Designing a minibinder against a Flavihumibacter DUF6265 family protein

Target, a DUF6265 family protein from Flavihumibacter: MKLYFFILVAFSLKQDTGPFEQLKQLEGCWQRIGTSVPEYEEWKIRDSFSMVGRMYKVNEGDTLVSEEILLIQNQQQVFYQAKTFNQPEQERVSFRLTGYQNGSYFFENPKHDFPRRIVYSFKGSDSLHAWIDAGDNNASTRVDFHFKRVK

Starting binder and first reference: MKLSEDELRLLMAFVAYLKDRGASPEEIRRRAEEFVRSFAPHHEKYGGNIPEDVEKAIVLALR

Predicted starting complex, target first:
Amino acid sequence: MKLYFFILVAFSLKQDTGPFEQLKQLEGCWQRIGTSVPEYEEWKIRDSFSMVGRMYKVNEGDTLVSEEILLIQNQQQVFYQAKTFNQPEQERVSFRLTGYQNGSYFFENPKHDFPRRIVYSFKGSDSLHAWIDAGDNNASTRVDFHFKRVK
Amino acid sequence: MKLSEDELRLLMAFVAYLKDRGASPEEIRRRAEEFVRSFAPHHEKYGGNIPEDVEKAIVLALR
């Protein structure tokens, strides 16, 4: 009885949230910092296993969507799939979640030399640093994007 | 027609990547031009000058 109780208590005190559930913190709207026109990345939960991100600019009342991102969970794997608006579906690029730690999520595409990796790194609830690189942590081969939550 | 700021940064990062791998100046130019055609397939059609864009990226990335 005591051993069974300890096992139940230990199990119920451990909260294992998978990486896809953690990535639902993307939900809402993020404004890119340092741009001449307002640029946004907006995320909506689509269903239990997918969410959709859209990158867009607002210029003089017109909204121009430049990219759609599908973040999906298939069984135990998470995929980041970028689709440029108004381009053929065959140009979709897919990156698989290969690791996550300390608020950072690493997506890699083994079919590409460059970029090989996309990283989303959350700094608290309202700041997001994203970048693309060659997967080698070399800042000279990196392109950074900084966002602040606005919704 | 010029590359956007984001496109130029992407190209500069690729040039630096090739340099890190020991690519020759000729190989860097060749592969960087191919890279622009890949991520911006309509760039030349709308008046872009890919060799000029690549030289700018090389100067900025490898100074």
């Amino acid at each position: 009885m005591k051993l069974y109780f300890f096992i139940l208590v230990a199990f119920s005190l451990k909260q294992d949230t998978g990486p896809f559930e953690q990535l639902k913190q993307l939900e809402g709207c993020w404004q890119r910092i340092g741009t001449s026109v307002p640029e946004y990345e907006e995320w909506k939960i689509r269903d239990s296993f997918s969410m959709v991100g859209r990158m867009y600019k607002v210029n003089e009342g017109d909204t121009l969507v430049s990219e759609e991102i599908l973040l999906i969970q298939n069984q135990q794997q998470v995929f980041y799939q970028a689709k440029t608006f108004n381009q053929p579906e065959q140009e979709r690029v897919s990156f698989r979640l290969t690791g996550y730690q300390n608020g950072s999520y690493f997506f890699e595409n083994p079919k590409h030399d460059f970029p090989r990796r996309i990283v989303y790194s959350f700094k608290g609830s309202d700041s997001l640093h994203a970048w693309i690189d060659a997967g080698d942590n070399n800042a000279s081969t990196r392109v950074d994007f900084h966002f602040k939550r606005v919704k | 027609m010029k590359l956007s700021e984001d496109e130029l940064r992407l190209l500069m990062a690729f040039v630096a990547y090739l340099k890190d791998r020991g690519a020759s100046p000729e190989e860097i130019r060749r592969r960087a031009e191919e890279f622009v055609r890949s991520f911006a397939p309509h760039h030349e059609k709308y008046g872009g000058n890919i060799p000029e864009d690549v030289e700018k990226a090389i100067v900025l990335a490898l100074r």

Every structure and binding outcome here is computed rather than measured.

Problem: A variant changes binder arginine 9 to leucine, alanine 13 to asparagine, aspartate 20 to glutamate and phenylalanine 35 to methionine. Arg9 lies against target Val143 near Arg32, Ala13 against target Phe114 and Thr141, and Phe35 against target Phe114. Asp20 hydrogen-bonds to target Asn138. What is the predicted outcome?

Solution: A large reduction, with no reliable binding pose. Disturbed packing around target Phe114 may contribute, but no single replacement can be blamed.

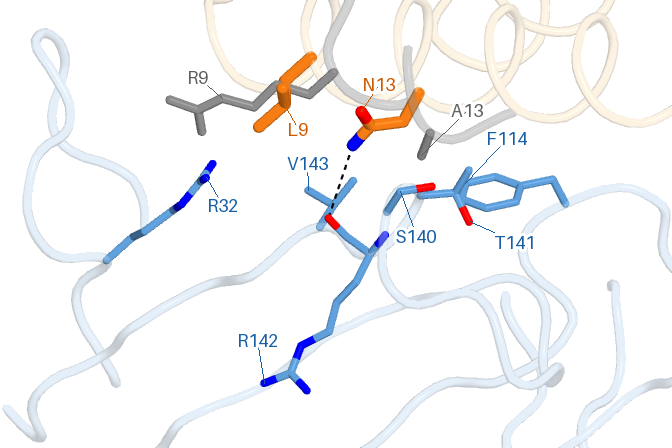
Alanine 13 to asparagine and arginine 9 to leucine near target Arg32, Phe114, Thr141 and Val143, with old side chains gray, new ones orange and target residues blue. Each close-up shows one of several predicted models, with close polar atoms joined by dashes; a bond that most other predictions lack is treated as absent in the text.

Problem: In helix 1, Asp6 forms a salt bridge with target Arg32 and lies near target Glu39. Is aspartate 6 to serine tolerated without loss of predicted affinity?

Solution: Yes, and predicted affinity even improves, making this the reference. Ser6 hydrogen-bonds to target Arg32 and meets Phe145, probably escaping repulsion from Glu39. The binder shifts, so that Met1, Ser4 and Glu7 engage target Asn59, Glu39 and Lys57, respectively, while some helix 1 packing on target Val143 and Phe114 is lost.

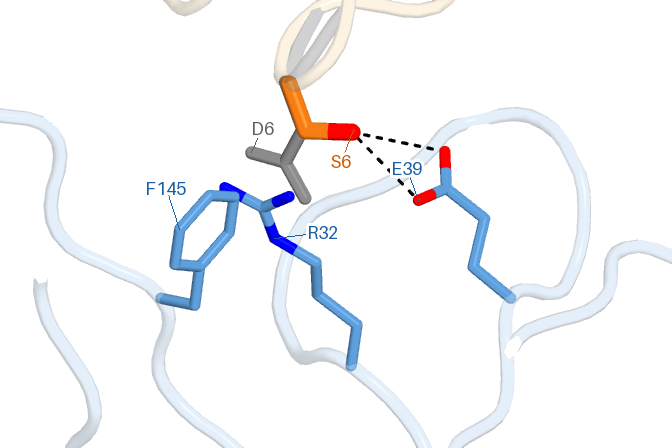
Aspartate 6 to serine beside target Arg32, Glu39 and Phe145.

Problem: A variant combines aspartate 20 to tyrosine, arginine 21 to glutamine, serine 38 to glutamine and histidine 42 to valine. Asp20 bonds to target Asn138, Arg21 lies near target Arg116, Ser38 grazes target Thr84, and His42 contacts target Leu64 and the Val65 backbone. Would it be predicted to bind less well than the reference?

Solution: Yes, far less well, and no convincing complex emerges. Valine cannot make histidine's side-chain hydrogen bond, which is one possible cause among several.

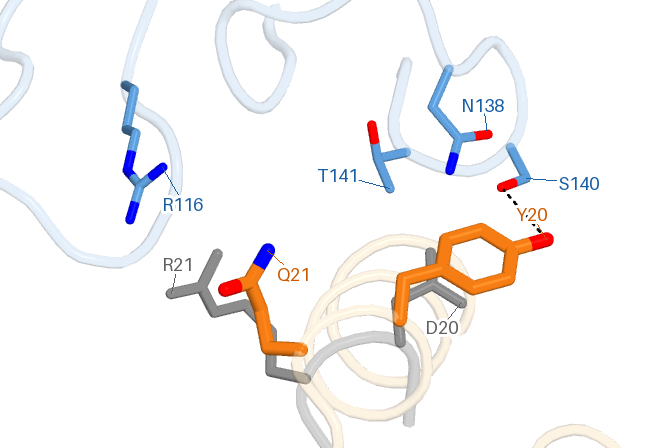
Aspartate 20 to tyrosine and arginine 21 to glutamine near target Arg116, Asn138 and Thr141.

Problem: Arg21, in helix 1, sits close to the similarly charged target Arg116. What is the predicted outcome of arginine 21 to isoleucine?

Solution: A large reduction. The binder docks differently, with Ile21 just brushing target Lys57. Arginine apparently offers something that outweighs the repulsion, though these contacts do not reveal what.

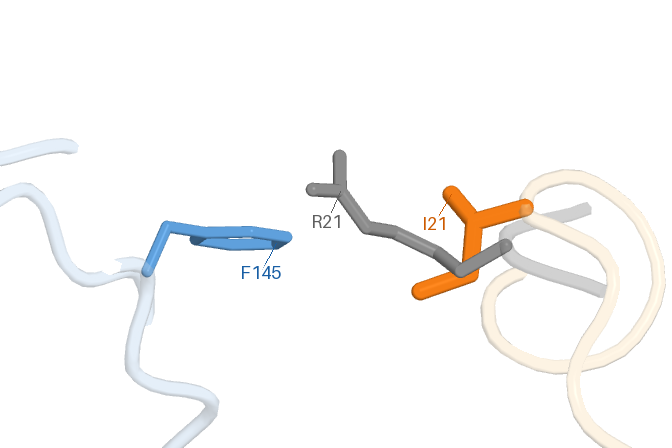
Arginine 21 to isoleucine, with the designs superimposed and target Phe145 drawn.

Problem: Ala13 rests on target Thr141, while Tyr17 hydrogen-bonds to target Asp113 and Arg116 and packs against Phe114 and Ala134. Pro41 touches target Ser66, and Tyr46 contacts target Asp62 and Leu64. Is predicted affinity preserved with alanine 13 to glutamine, tyrosine 17 to asparagine, proline 41 to tryptophan and tyrosine 46 to lysine?

Solution: No, it falls steeply, and the binder's placement becomes uncertain. Losing both tyrosine rings and crowding two compact positions could each contribute.

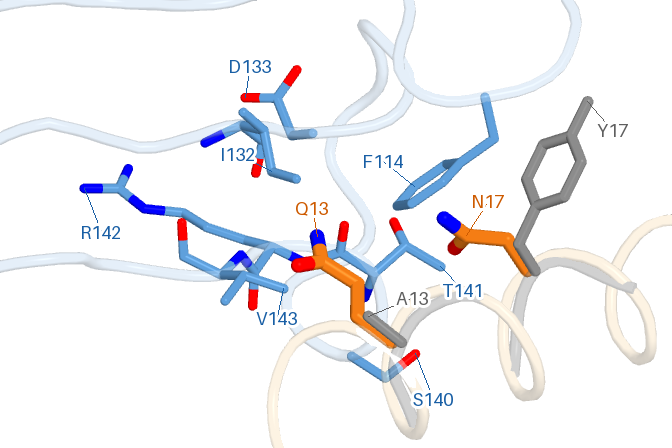
Tyrosine 17 to asparagine and alanine 13 to glutamine, superimposed near target Phe114, Ile132 and Thr141.

Problem: Pro41 meets target Ser66 from the loop between helices 2 and 3. Would the proline 41 to valine variant be expected to bind less well?

Solution: Yes, far less well, with no dependable pose. Valine is similar in size, so proline's rigid backbone may be what holds this turn in shape.

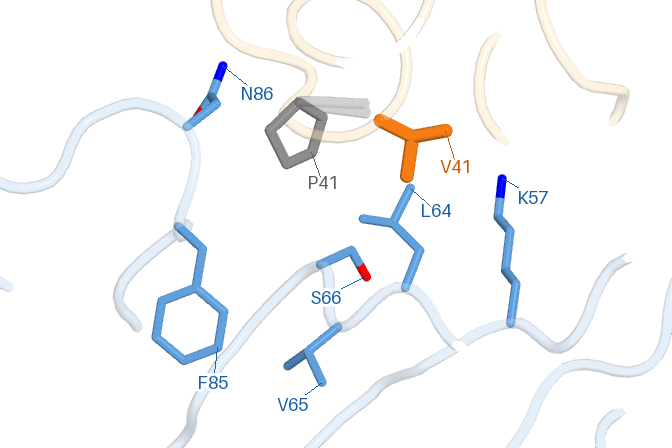
Proline 41 to valine near target Leu64, Val65 and Ser66.

Problem: Met1 lies against target Lys57 and Asn59, and Ser6, Asp20 and the Arg37 backbone hydrogen-bond to target Arg32, Asn138 and Gln87, respectively. What outcome is predicted for methionine 1 to glutamine, serine 6 to aspartate, aspartate 20 to arginine and arginine 37 to glycine?

Solution: A large reduction, without a credible pose. Aspartate restores the less favored residue at position 6, and glycine may loosen helix 2, but the effects cannot be separated.

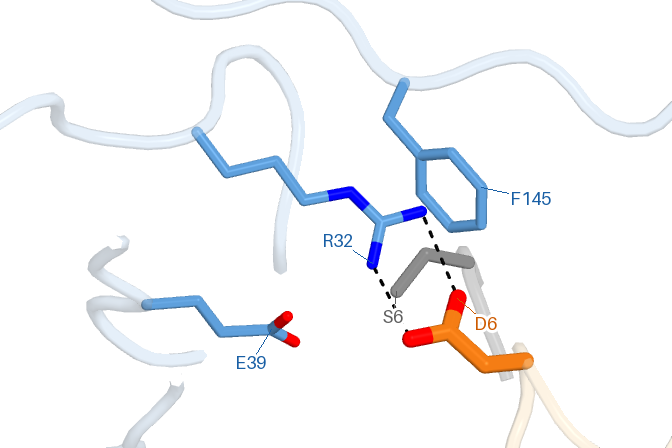
Serine 6 to aspartate beside target Arg32, Glu39 and Phe145.

Problem: Ser6 bonds to target Arg32, Tyr17 to target Asp113 and Arg116, and Asp20 to target Asn138, while Arg31 pairs with target Asp113. Are serine 6 to histidine, tyrosine 17 to histidine, aspartate 20 to glycine and arginine 31 to asparagine tolerated together in the prediction?

Solution: No, much of the predicted affinity is lost, and the binder finds no settled position. Changing two partners of target Asp113 at once is a plausible cause.

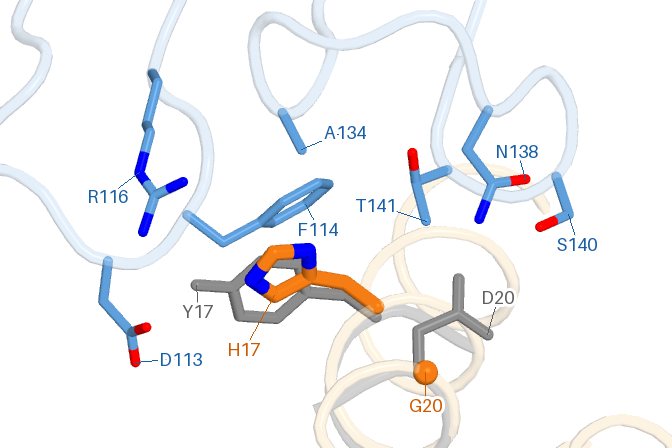
Tyrosine 17 to histidine and aspartate 20 to glycine, superimposed near target Asp113, Arg116 and Asn138.

Problem: Phe39, in helix 2, only grazes target Ser66. Would the phenylalanine 39 to isoleucine variant be predicted to bind less well?

Solution: No, it is predicted to bind better and becomes the reference. Ile39 makes equally faint contact, but Met1 now reaches target Leu64, and Glu5 hydrogen-bonds to target Ser36 while approaching Glu39. The benefit seems indirect, perhaps through the packing of the binder's own helices.

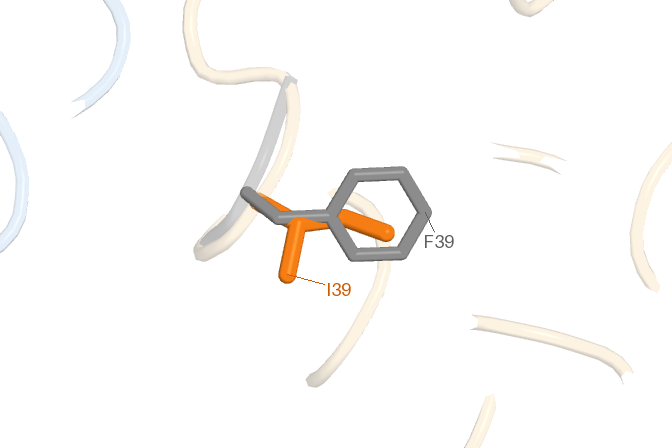
Phenylalanine 39 to isoleucine, with no target residue close enough to draw.

Problem: Asp20, in helix 1, now just brushes target Asn138. What is the predicted outcome of aspartate 20 to arginine alone?

Solution: A large reduction. Arg20 only skims target Thr141, and the hydrogen bonds from Tyr17, Ser38 and Tyr46 to target Arg116, Thr84 and Asp62 disappear. In this setting, the long cationic side chain seems to unsettle the interface without finding a partner.

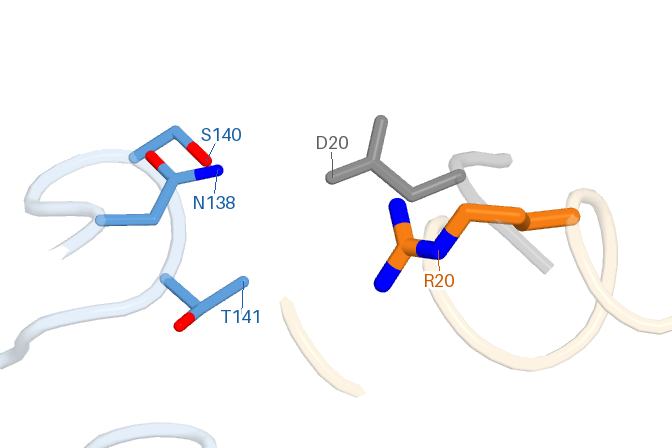
Aspartate 20 to arginine near target Asn138, Ser140 and Thr141.

Problem: Ile39 makes slight contact with target Ser66. Is isoleucine 39 to tyrosine tolerated without loss of predicted affinity?

Solution: No, predicted affinity drops. Tyr39 touches the target just as lightly, and the Met1 and Glu5 contacts gained with isoleucine vanish. Both aromatic residues trail isoleucine, suggesting that a smaller aliphatic group fits better.

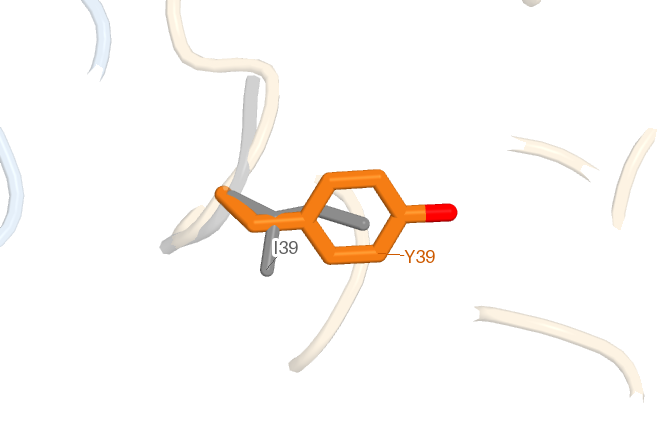
Isoleucine 39 to tyrosine, with no target residue near enough to show.

Problem: Leu10, in helix 1, packs against target Ile132, Val143 and Phe145. Would the leucine 10 to isoleucine variant be expected to bind less well?

Solution: No, about as well, and the reference stays. Ile10 covers the same hydrophobic patch, which apparently accepts either shape.

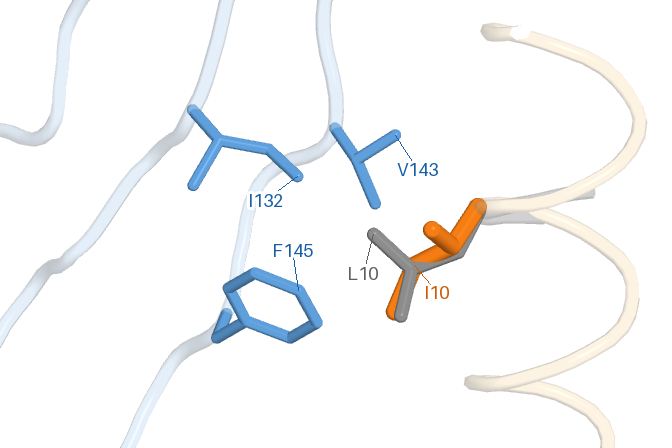
Leucine 10 to isoleucine against target Ile132, Val143 and Phe145.

Problem: Glu7, in helix 1, forms a salt bridge with target Lys57. What is the predicted outcome of glutamate 7 to aspartate?

Solution: A reduction. The bridge survives, but Met1 leaves target Leu64 and Ser4 loses its bond to target Glu39. The shorter side chain may pull the binder's N-terminal end out of position to keep its partner.

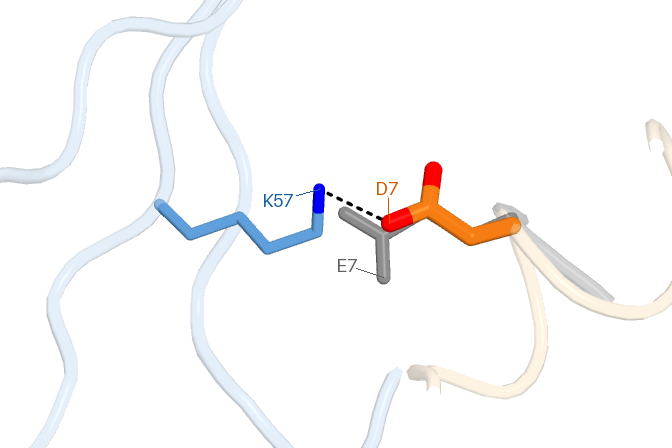
Glutamate 7 to aspartate beside target Lys57.

Problem: Arg31 reaches from helix 2 to form a salt bridge with target Asp113. Is arginine 31 to leucine tolerated without loss of predicted affinity?

Solution: No, the predicted loss is large, and no trustworthy pose remains. Leucine cannot pair with a carboxylate, so this bridge is probably an anchor.

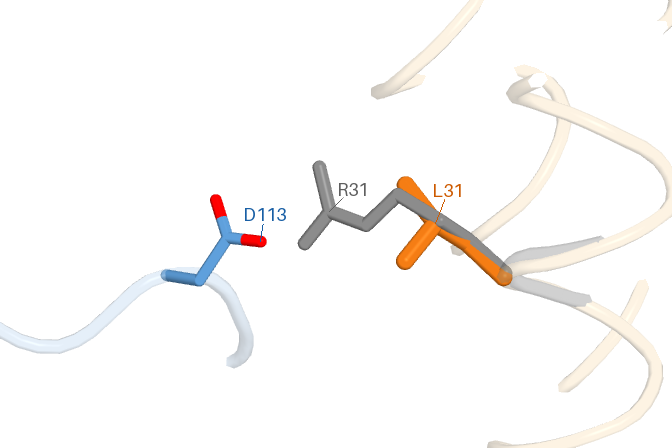
Arginine 31 to leucine, superimposed beside target Asp113.

Problem: Leu10 sits on the hydrophobic patch of target Ile132, Val143 and Phe145. Would the leucine 10 to glutamine variant be predicted to bind less well?

Solution: No, about as well, so the reference stands. The pose differs, however, with Gln10 against target Asp113 and Phe114. The tie therefore does not show that the patch accepts a polar residue.

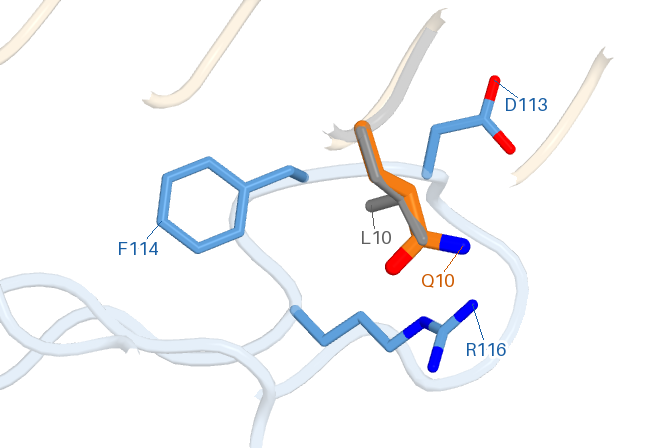
Leucine 10 to glutamine, superimposed near target Asp113, Phe114 and Arg116.

Problem: Ser6 bonds to target Arg32 and Glu39, Ala13 rests on target Phe114 and Thr141, Tyr17 engages target Asp113 through Arg116 and Ala134, and Tyr46 contacts target Asp62 and Leu64. What outcome is predicted for serine 6 to valine, alanine 13 to aspartate, tyrosine 17 to glycine and tyrosine 46 to alanine?

Solution: A large reduction. In a different pose, Asp13 pairs with target Arg32 and meets Phe145, while the other new residues make no lasting contact. The new salt bridge apparently cannot repay the lost rings and hydrogen bonds.

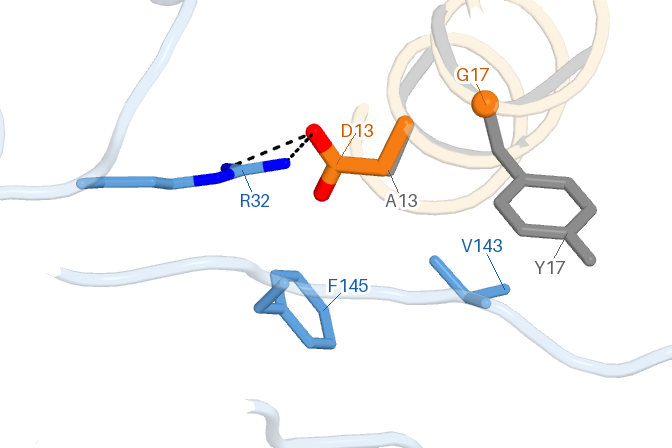
Tyrosine 17 to glycine and alanine 13 to aspartate, superimposed near target Arg32, Val143 and Phe145.

Problem: Arg9 grazes target Val143 and Asp144, Leu10 covers the target's hydrophobic patch, Asp20 brushes target Asn138, and Glu34 has no stable target contact. Is predicted affinity preserved with arginine 9 to lysine, leucine 10 to isoleucine, aspartate 20 to arginine and glutamate 34 to serine?

Solution: Yes, and it even improves, so this variant becomes the reference. Arg20 forms a salt bridge with target Asp136, packs on Asn138 and hydrogen-bonds to Thr141. Ile10 retains target Ile132 and Phe145, Lys9 lies near target Arg32, and Ser34 stays unengaged. Alone, Arg20 is strongly disfavored and Ile10 neutral, so the gain belongs to the combination, which may let the arginine reach its partner.

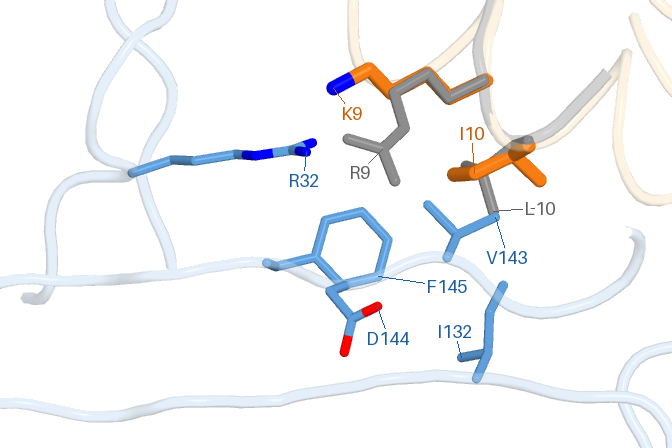
Leucine 10 to isoleucine and arginine 9 to lysine near target Arg32, Ile132, Val143 and Phe145.

Problem: Ala13, in helix 1, nestles against target Phe114 and Thr141. Would the alanine 13 to serine variant be expected to bind less well?

Solution: Yes, far less well. The pose changes, and Ser13 contacts target Asp113 and Phe114, hydrogen-bonding to the latter's backbone. This spot seems to prefer a small nonpolar group, consistent with the poorer predictions for every variant carrying a polar residue here.

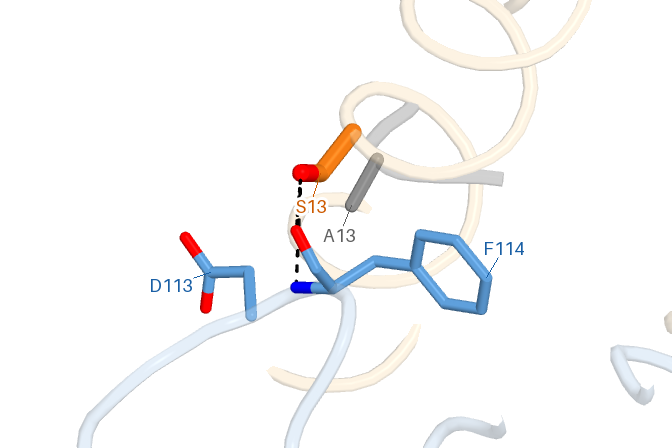
Alanine 13 to serine, superimposed near target Asp113 and Phe114.

Problem: Glu5, early in helix 1, hydrogen-bonds to target Ser36 and lies near target Glu39. What is the predicted outcome of glutamate 5 to leucine?

Solution: A large reduction. Leu5 merely skims target Gly34, while Met1 and Arg20 lose their packing on target Leu64 and Thr141. The hydrogen bond probably matters more than the nearby like charge.

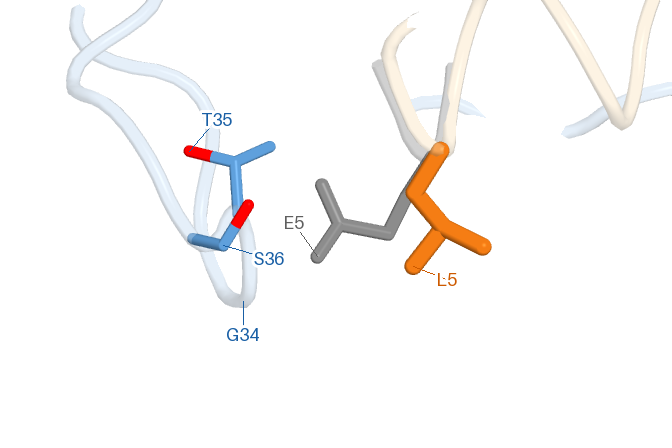
Glutamate 5 to leucine near target Gly34, Thr35 and Ser36.

The best design overall carries Ser6, Lys9, Ile10, Arg20, Ser34 and Ile39. It has a confidently modelled interface and is predicted to bind far better than the starting binder.

Final sequence: MKLSESELKILMAFVAYLKRRGASPEEIRRRAESFVRSIAPHHEKYGGNIPEDVEKAIVLALR

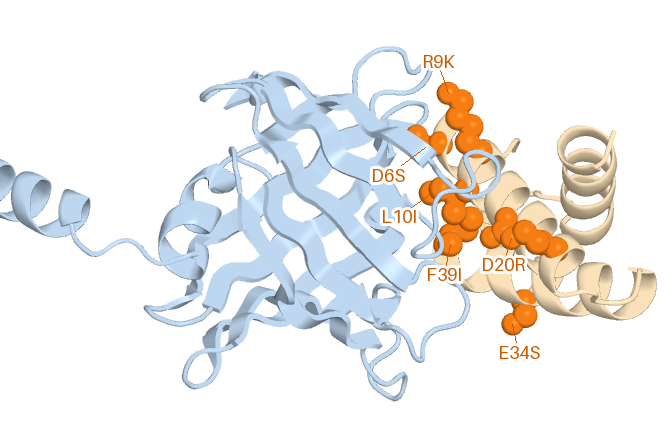
The final complex, with the target pale blue, the binder pale orange and side chains that differ from the start shown as orange spheres.

Against this target, the predictions favor a binder whose first helix carries much of the interface. Near its start, they favor Glu5 for target Ser36, a small neutral Ser6 between target Arg32 and Glu39, and Glu7 long enough to reach target Lys57. Further along, leucine or isoleucine at position 10 covers target Ile132 and Phe145, and Ala13 fits against target Phe114. Tyr17, Arg21 and Arg31 converge on target Asp113, although Tyr17 is never tested alone. Arg20 pairs with target Asp136, but is favored only alongside its companion replacements.

Beyond that, the predictions favor isoleucine at position 39 and proline at 41, with His42 and Tyr46 lying against target Leu64. They disfavor an acid at position 6, a shorter acid at 7, polar residues at 13, aromatic rings at 39, and hydrophobic replacements for Glu5, Arg21 or Arg31.